User: The target is a HicB-like antitoxin domain-containing protein from Clostridia.

Target sequence: MYKENYDFPAIIINHSSDDYEIRIYDFKEVTVYDDNLDDCYSAIQEALEGEIYKYICLNKEIPKATSIEEISLDYNQTVFNIKINTEEAIKKSKRLGVIVPKEL

Starting nanobody, numbered sequentially: QVQLVESGGGMVQPGGSLRLSCAASGFIVRKSMMSWVRRAPGKGPEWVSTIYRGSPRADYADSVKGRFTISRDNAKNTLYLQMNSLKPEDTALYYCAKIDLIGDGARIYWGQGTQVTVSS

Predicted complex (target, then binder):
Amino acid sequence: MYKENYDFPAIIINHSSDDYEIRIYDFKEVTVYDDNLDDCYSAIQEALEGEIYKYICLNKEIPKATSIEEISLDYNQTVFNIKINTEEAIKKSKRLGVIVPKEL
Amino acid sequence: QVQLVESGGGMVQPGGSLRLSCAASGFIVRKSMMSWVRRAPGKGPEWVSTIYRGSPRADYADSVKGRFTISRDNAKNTLYLQMNSLKPEDTALYYCAKIDLIGDGARIYWGQGTQVTVSS
């Protein structure tokens, strides 16, 4: 059974001026890069929503979120909790999954 | 304005490889959701692969998983499809697409397509 809401720690890595990465701590392959931090925030939200949708479609157990207090950060890193609503993640991801052209 | 120009198609024998290119202008490829879609003779369009914003994260149709790789070069603003282990059923006109999500729907921008023919 899947929860209605999930919270996961996301690590912001500031590699250099205009070079940001946001990575989901408990989903090692979920990371995005952008030169604009706001774009990076919106992109990582979409990426995590899509990943959670895949877990649900495959009937896989969603990882337990690590507490922010347990995460060690390097000098160029910060952390925040990213919030996912399961119903919204499914709705948005179904929209992406049916992108087949109706006309060519 | 948004423009997409596919290239790199051609004739190849089964088991061969091709790399398709999609040169984009009027938008930034790295910041966009982009797809490859193909249309085989006498068939409707078939989704092939999608690459998501800001990462190499991608999804593939089951028929091409493990053989095709979608990627992009941000400096050249160009999308690629590396196609390996090609089969006759991969014969199709391949389209590059930019997908804009708008409300509950989507706006899709298409290129003209590039032909891939796999035969002995």
């Amino acid at each position: 059974m899947y929860k209605e809401n999930y919270d996961f720690p996301a690590i912001i890595i500031n590699h250099s001026s205009d070079d940001y990465e946001i990575r989901i701590y408990d989903f090692k392959e979920v990371t995005v890069y952008d030169d604009n931090l706001d774009d990076c925030y919106s992109a990582i939200q979409e990426a995590l929503e899509g990943e959670i949708y895949k877990y649900i479609c495959l009937n896989k157990e969603i990882p337990k979120a690590t507490s922010i207090e347990e995460i060690s950060l390097d000098y160029n890193q910060t952390v925040f909790n990213i919030k996912i609503n399961t119903e919204e993640a499914i709705k948005k991801s179904k929209r992406l999954g049916v992108i087949v052209p109706k006309e060519l | 304005q948004v423009q997409l120009v596919e290239s790199g198609g051609g004739m190849v024998q089964p088991g061969g490889s091709l790399r398709l290119s999609c040169a984009a202008s009027g938008f930034i490829v790295r910041k966009s959701m982009m797809s490859w879609v193909r249309r085989a003779p006498g068939k409707g369009p078939e989704w092939v692969s999608t690459i998501y914003r800001g990462s190499p994260r991608a999804d593939y149709a089951d028929s091409v998983k493990g053989r095709f790789t979608i990627s992009r070069d941000n400096a050249k603003n160009t999308l690629y499809l590396q196609m390996n282990s090609l089969k006759p059923e991969d014969t199709a006109l391949y389209y590059c697409a930019k997908i804009d999500l708008i409300g509950d729907g989507a706006r899709i921008y298409w290129g003209q397509g590039t032909q891939v023919t796999v035969s002995s």

Reply: The structures and all effects on binding are computed predictions, not measurements.

User: What happens with tryptophan in place of the binder's Arg30, in CDR1, and tyrosine in place of its Arg53, in CDR2?

Reply: Predicted binding is greatly reduced. Arg30 forms salt bridges with target Asp34 and Asp35, and Arg53 with target Glu46. Neutral rings cannot pair with these charges, which may explain the loss, though the variant has no reliable placement.

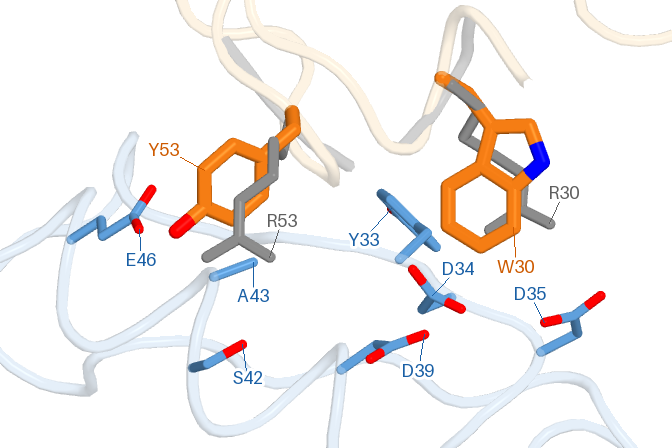
Tryptophan in place of Arg30 and tyrosine in place of Arg53, overlaid on the earlier pose near target Asp34 and Glu46, with old side chains gray, new ones orange and target residues blue. The close-ups each come from a single predicted structure, whose polar contacts are dashed; the discussion ignores those that don't recur across predictions.

User: And lysine in place of Arg30, with aspartate in place of Gly103 in CDR3?

Reply: The pair is predicted to be tolerated, but is not carried forward. Lys30 makes no lasting contact, and Asp103 only grazes target Arg95, which the glycine backbone hydrogen-bonds. Arg30's salt bridges therefore look dispensable.

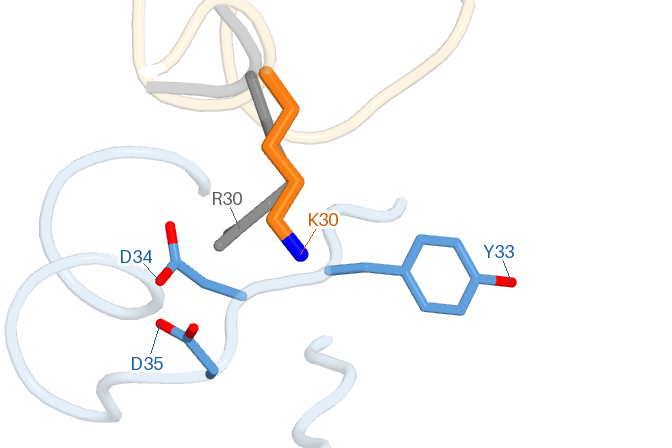
Lysine in place of Arg30, near target Asp34 and Asp35.

User: What about glutamine in place of Asp59 in CDR2 and valine in place of Ile99 in CDR3?

Reply: That is a predicted loss. Gln59 gives up a salt bridge to target Lys54, and the shorter valine hardly reaches the target's own Ile99, against which the isoleucine packs. Either could be responsible.

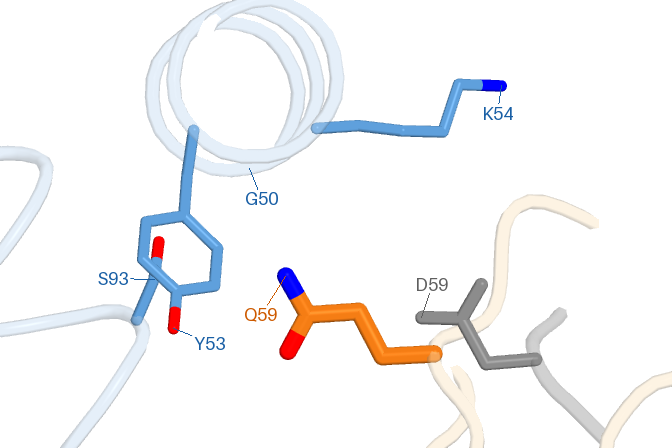
Glutamine in place of Asp59, near target Gly50, Tyr53 and Lys54.

User: Histidine in place of Arg53 and threonine in place of Ser55, both in CDR2?

Reply: This is expected to be a weaker binder. His53 hydrogen-bonds to target Asp34, and Thr55 to the backbone of target Thr31. These apparently fail to replace arginine's bonds to target Ser42 and Glu46.

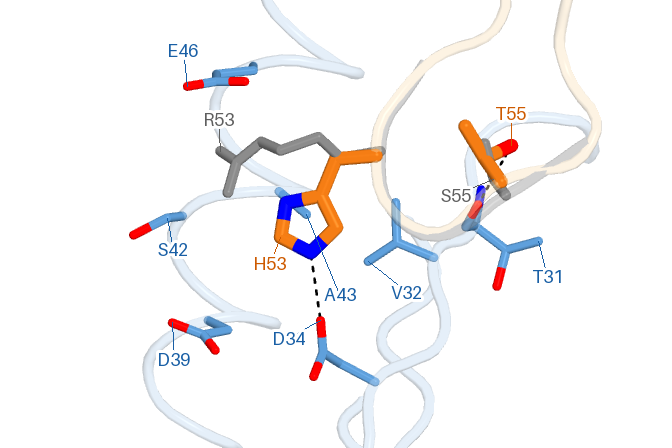
Histidine in place of Arg53 and threonine in place of Ser55, near target Thr31, Asp34 and Glu46.

User: How about threonine in place of Arg53, with phenylalanine in place of Leu101 in CDR3?

Reply: The predicted loss is large, and the binding geometry is uncertain. Threonine lacks arginine's reach and charge, while phenylalanine might fit poorly where leucine rests against target Leu96.

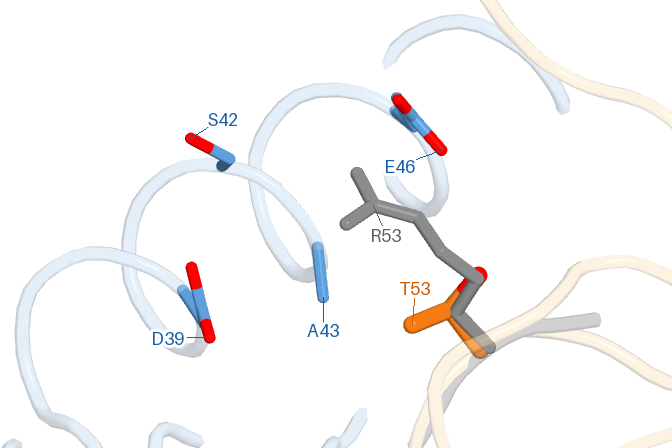
Threonine in place of Arg53, near target Ser42 and Glu46.

User: Valine in place of Arg53, with glutamine in place of Ala58 in CDR2?

Reply: This is computed to be highly unfavorable, with no dependable pose. Ala58 only brushes target Lys54, so suspicion falls on valine, whose side chain cannot bond to target Ser42 or Glu46.

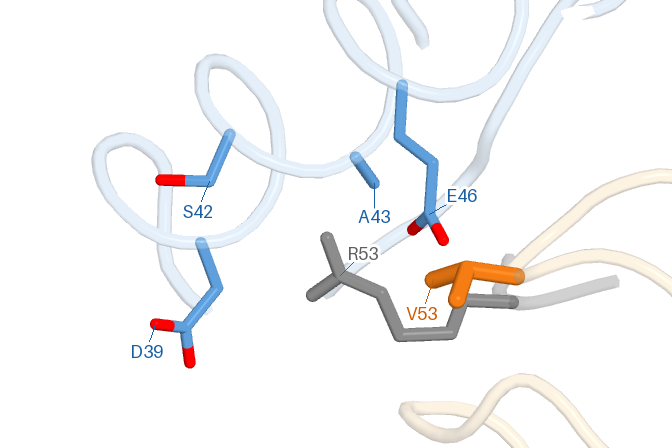
Valine in place of Arg53, near target Ser42, Ala43 and Glu46.

User: And histidine in place of Arg53, with phenylalanine in place of Ala58?

Reply: Predicted binding is reduced. The new contacts cannot be trusted, but histidine, shorter and mostly neutral, is an unlikely substitute in the salt bridge to target Glu46.

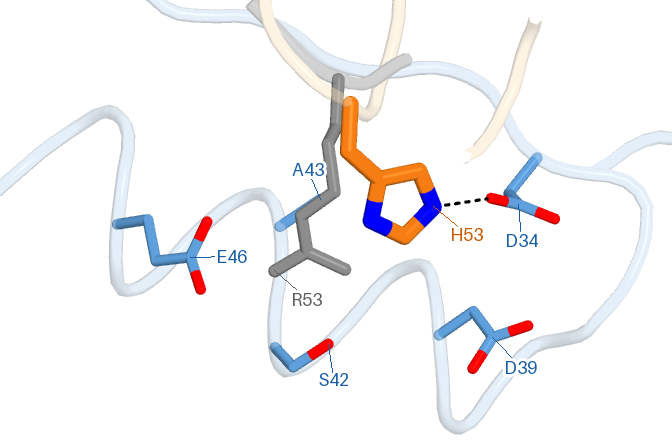
Histidine in place of Arg53, near target Asp34 and Glu46.

User: What of lysine in place of Gly54 and aspartate in place of Ser55, in CDR2?

Reply: These swaps are predicted to be very damaging. Gly54 makes a backbone-to-backbone hydrogen bond with Tyr33 in a target strand, and Ser55 lies beside that strand. Charged side chains may disrupt this close approach, although the variant's pose is unresolved.

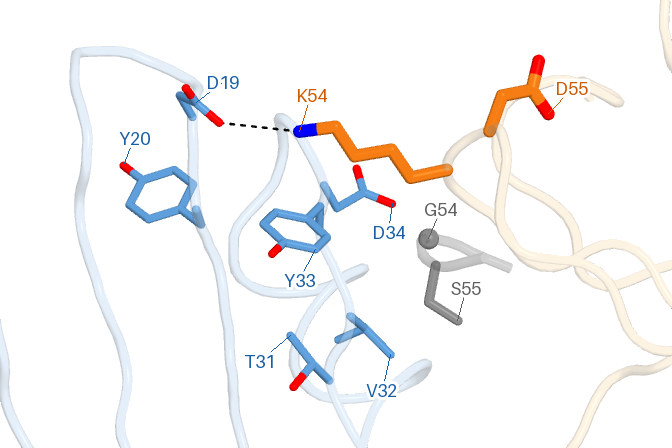
Lysine in place of Gly54 and aspartate in place of Ser55, near target Thr31 through Asp34.

User: How about histidine in place of Met33 in CDR1 and tyrosine in place of Arg57 in CDR2?

Reply: Predicted binding is improved, and this replaces the starting design as the running best. His33 keeps methionine's packing against target Leu96 and adds a hydrogen bond to target Glu46. Arg57 sits near the like charge of target Lys54, whereas Tyr57 hydrogen-bonds to that lysine and to target Glu51. Less repulsion and new bonds plausibly help, but neither swap can be credited alone.

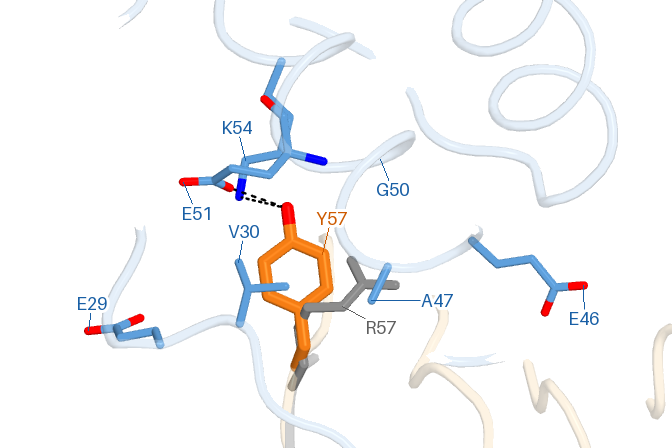
Tyrosine in place of Arg57, near target Glu51 and Lys54.

User: What about tryptophan in place of Tyr52 in CDR2 and arginine in place of Ile108 in CDR3?

Reply: This round brings a large predicted gain, and both swaps join the running best. Trp52 retains tyrosine's packing against target Glu46, Ala47 and Leu96, extends to target Gly50, and hydrogen-bonds to the Glu46 backbone. Glycine leaves room on a helix surface, which may suit the broader ring. Arg108 bonds to the backbone of target Arg95, where isoleucine has no stable contact. Either or both may drive the gain.

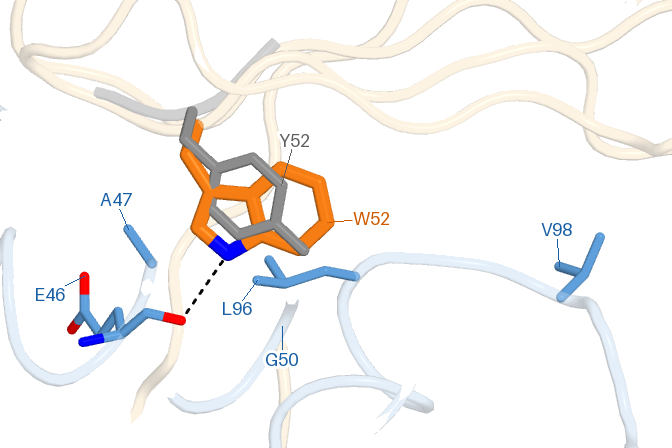
Tryptophan in place of Tyr52, near target Glu46, Gly50 and Leu96.

User: Tyrosine in place of Lys31 in CDR1, with aspartate in place of Ala106 in CDR3?

Reply: A much weaker binder is expected. Tyr31 trades salt bridges with target Asp34 and Asp35 for packing against Asp34. Asp106 stays against target Arg95 and gains a salt bridge to target Lys102, so the lost charge at binder position 31 seems the likelier cause.

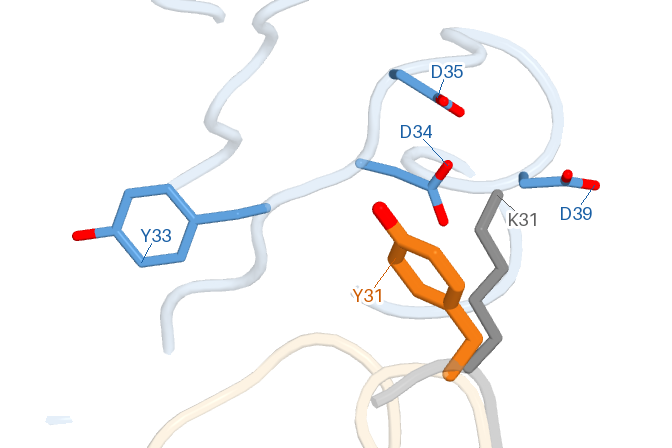
Tyrosine in place of Lys31, near target Asp34 and Asp35.

User: And arginine in place of Tyr57, with tryptophan in place of Arg108?

Reply: The pair is computed to be unfavorable. Arg57 forms a salt bridge with target Glu51, but loses tyrosine's backbone bonds and approaches the positive target Lys54. Trp108 lies against target Val100 and Pro101 instead of bonding to target Arg95. The new contacts seem poor compensation.

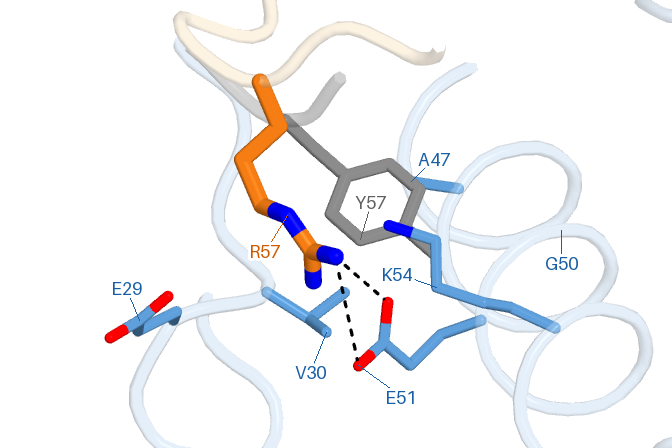
Arginine in place of Tyr57, near target Glu29, Glu51 and Lys54.

User: What about tryptophan in place of Asp104 and tyrosine in place of Gly105, in CDR3?

Reply: Predicted binding is sharply reduced. Both original residues use their backbones to hydrogen-bond target Arg95. Trp104 instead leans on target Glu88 and Lys91, and Tyr105 scarcely meets that arginine. The bulky rings may distort the loop.

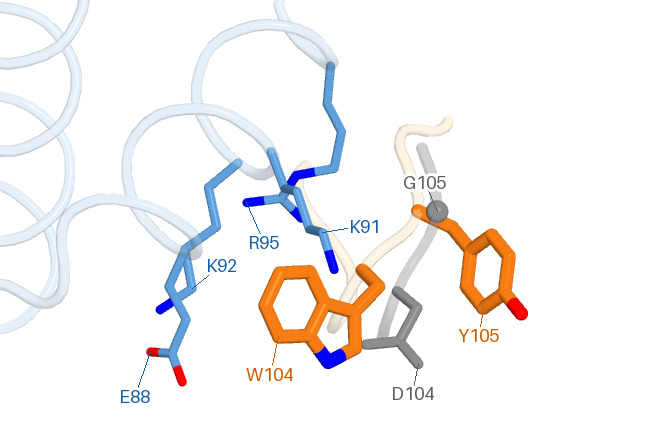
Tryptophan in place of Asp104 and tyrosine in place of Gly105, near target Glu88, Lys91 and Arg95.

User: Tyrosine in place of Trp52, with aspartate in place of Ala58?

Reply: That gives a large predicted loss. Tyr52 keeps target Leu96 but loses the helix contacts at target Glu46, Ala47 and Gly50, while Asp58 finds no steady partner. This suggests tryptophan matters, though the added charge could contribute.

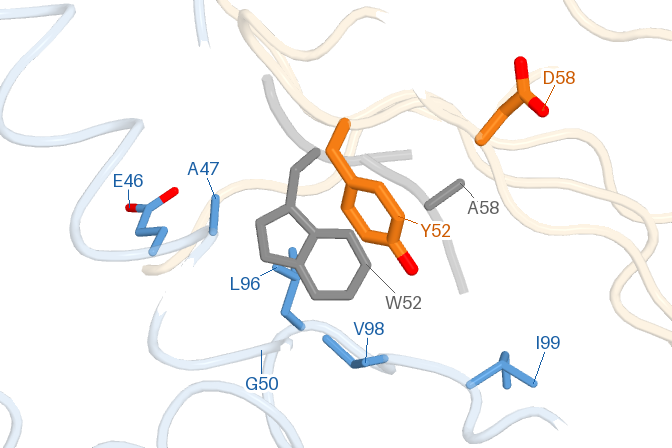
Tyrosine in place of Trp52 and aspartate in place of Ala58, near target Glu46, Gly50 and Leu96.

User: How does serine in place of Arg53 fare, with valine in place of Leu101?

Reply: The combination is predicted to be severely damaging, and no convincing pose emerges. Serine presumably forfeits the salt bridge to target Glu46, and valine may be too short for leucine's packing against target Glu46, Arg95 and Leu96.

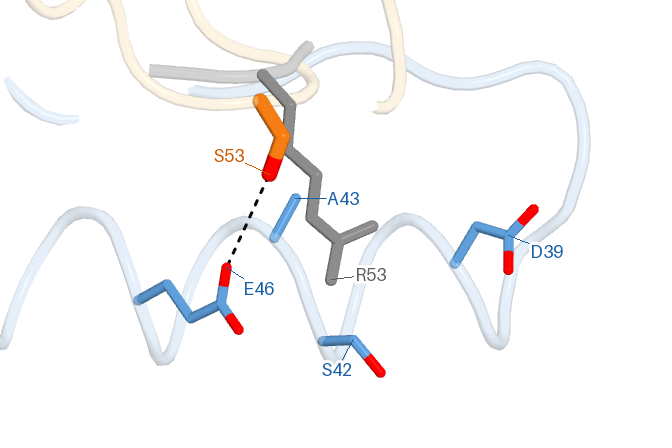
Serine in place of Arg53, near target Ser42 and Glu46.

User: And tyrosine in place of Asp59, with tryptophan in place of Gly103?

Reply: A weaker binder is expected. Tyr59 keeps contact with target Lys54 and adds target Val98, but binder positions 103 and 105 lose their backbone bonds to target Arg95. Since aspartate at 103 is tolerated in an earlier pair, tryptophan's bulk may matter more than glycine's absence.

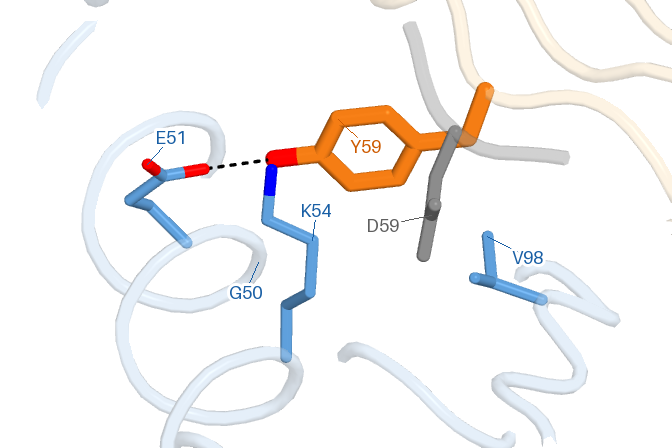
Tyrosine in place of Asp59, near target Lys54 and Val98.

User: What about tyrosine in place of Arg53 and serine in place of Gly105?

Reply: This is computed to be strongly unfavorable. Ser105 preserves the backbone bond to target Arg95. Tyr53 packs against target Asp39 and Ala43 but loses the bonds to target Ser42 and Glu46, making it the more probable cause.

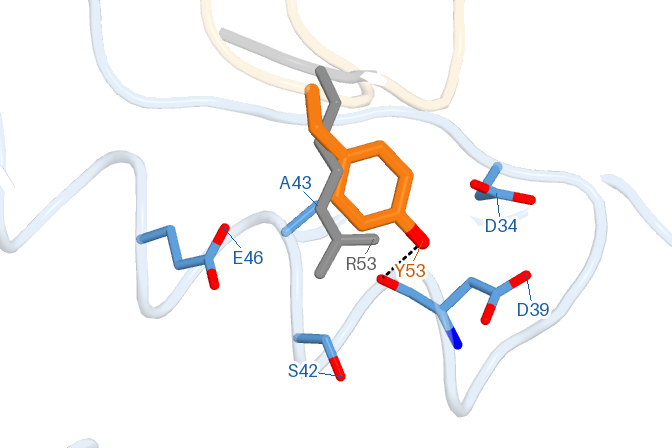
Tyrosine in place of Arg53, near target Asp39, Ala43 and Glu46.

User: Tyrosine in place of Arg30, with glutamate in place of Tyr57?

Reply: Predicted binding is greatly reduced. Tyr30 exchanges a bond to the target Tyr33 backbone for contacts with target Asp34 and Asp35. Glu57 loses tyrosine's hold on target Val30, Gly50 and Glu51 and merely skims target Glu29. These acidic neighbors may repel it.

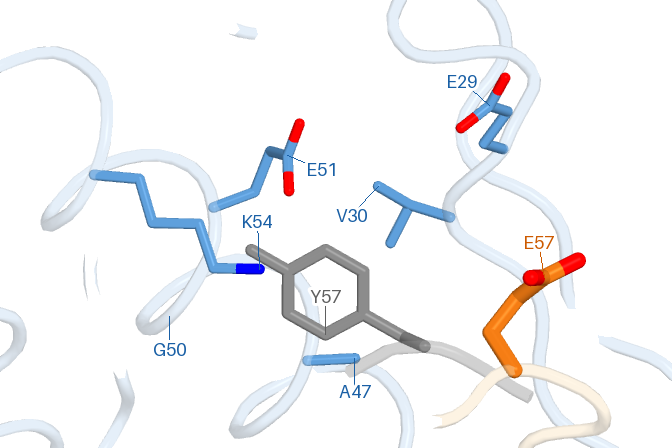
Glutamate in place of Tyr57, near target Glu29 and Glu51.

User: And glycine in place of Arg53, with lysine in place of Tyr57?

Reply: The predicted loss is large. Gly53 has no side chain to engage target Ser42 or Glu46. Lys57 pairs with target Glu51 but, like arginine, sits near target Lys54 and lacks tyrosine's backbone bonds. Both swaps probably contribute.

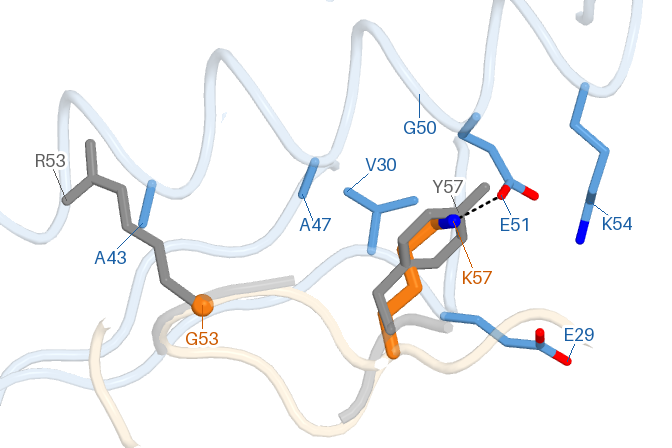
Glycine in place of Arg53 and lysine in place of Tyr57, near target Ala43, Glu51 and Lys54.

User: Which design comes out best overall?

Reply: It is the one from round ten, carrying His33, Trp52, Tyr57 and Arg108. It is expected to be a much stronger binder than the start, and its interface is confidently predicted.

Final sequence: QVQLVESGGGMVQPGGSLRLSCAASGFIVRKSHMSWVRRAPGKGPEWVSTIWRGSPYADYADSVKGRFTISRDNAKNTLYLQMNSLKPEDTALYYCAKIDLIGDGARRYWGQGTQVTVSS

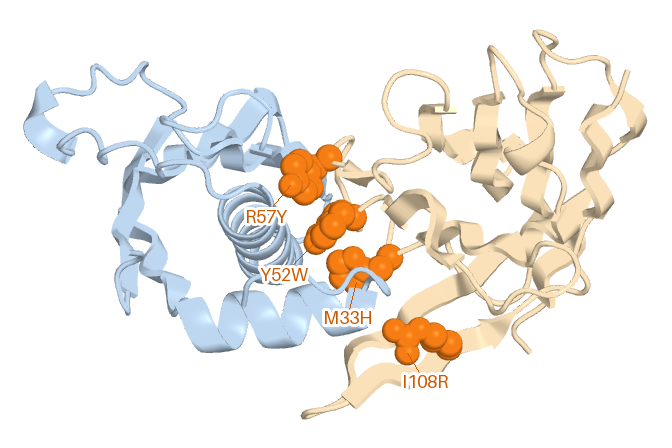
The whole final complex, with the target pale blue, the binder pale orange and the changed side chains as orange spheres.

User: What does this target want from a binder?

Reply: Since the swaps come in pairs, individual roles are inferred. The predictions favor a CDR2 fitted to the target helix: long, positive Arg53 for target Ser42 and Glu46, broad Trp52 against target Gly50 and Leu96, and neutral, hydrogen-bonding Tyr57 at target Glu51. Beside them, small Gly54 pairs with the target strand.

In CDR1, they favor positive Lys31 by target Asp34 and Asp35, and polar His33 by target Glu46. In CDR3, they favor hydrophobic Leu101 against target Leu96, with compact residues at 103 to 105 and a long donor, Arg108, all bonding to target Arg95.

They argue against replacing the binder's Arg53, removing its charge at 31, placing either charge at 57, adding charged side chains at 54 and 55, or crowding positions 103 to 105 with large rings.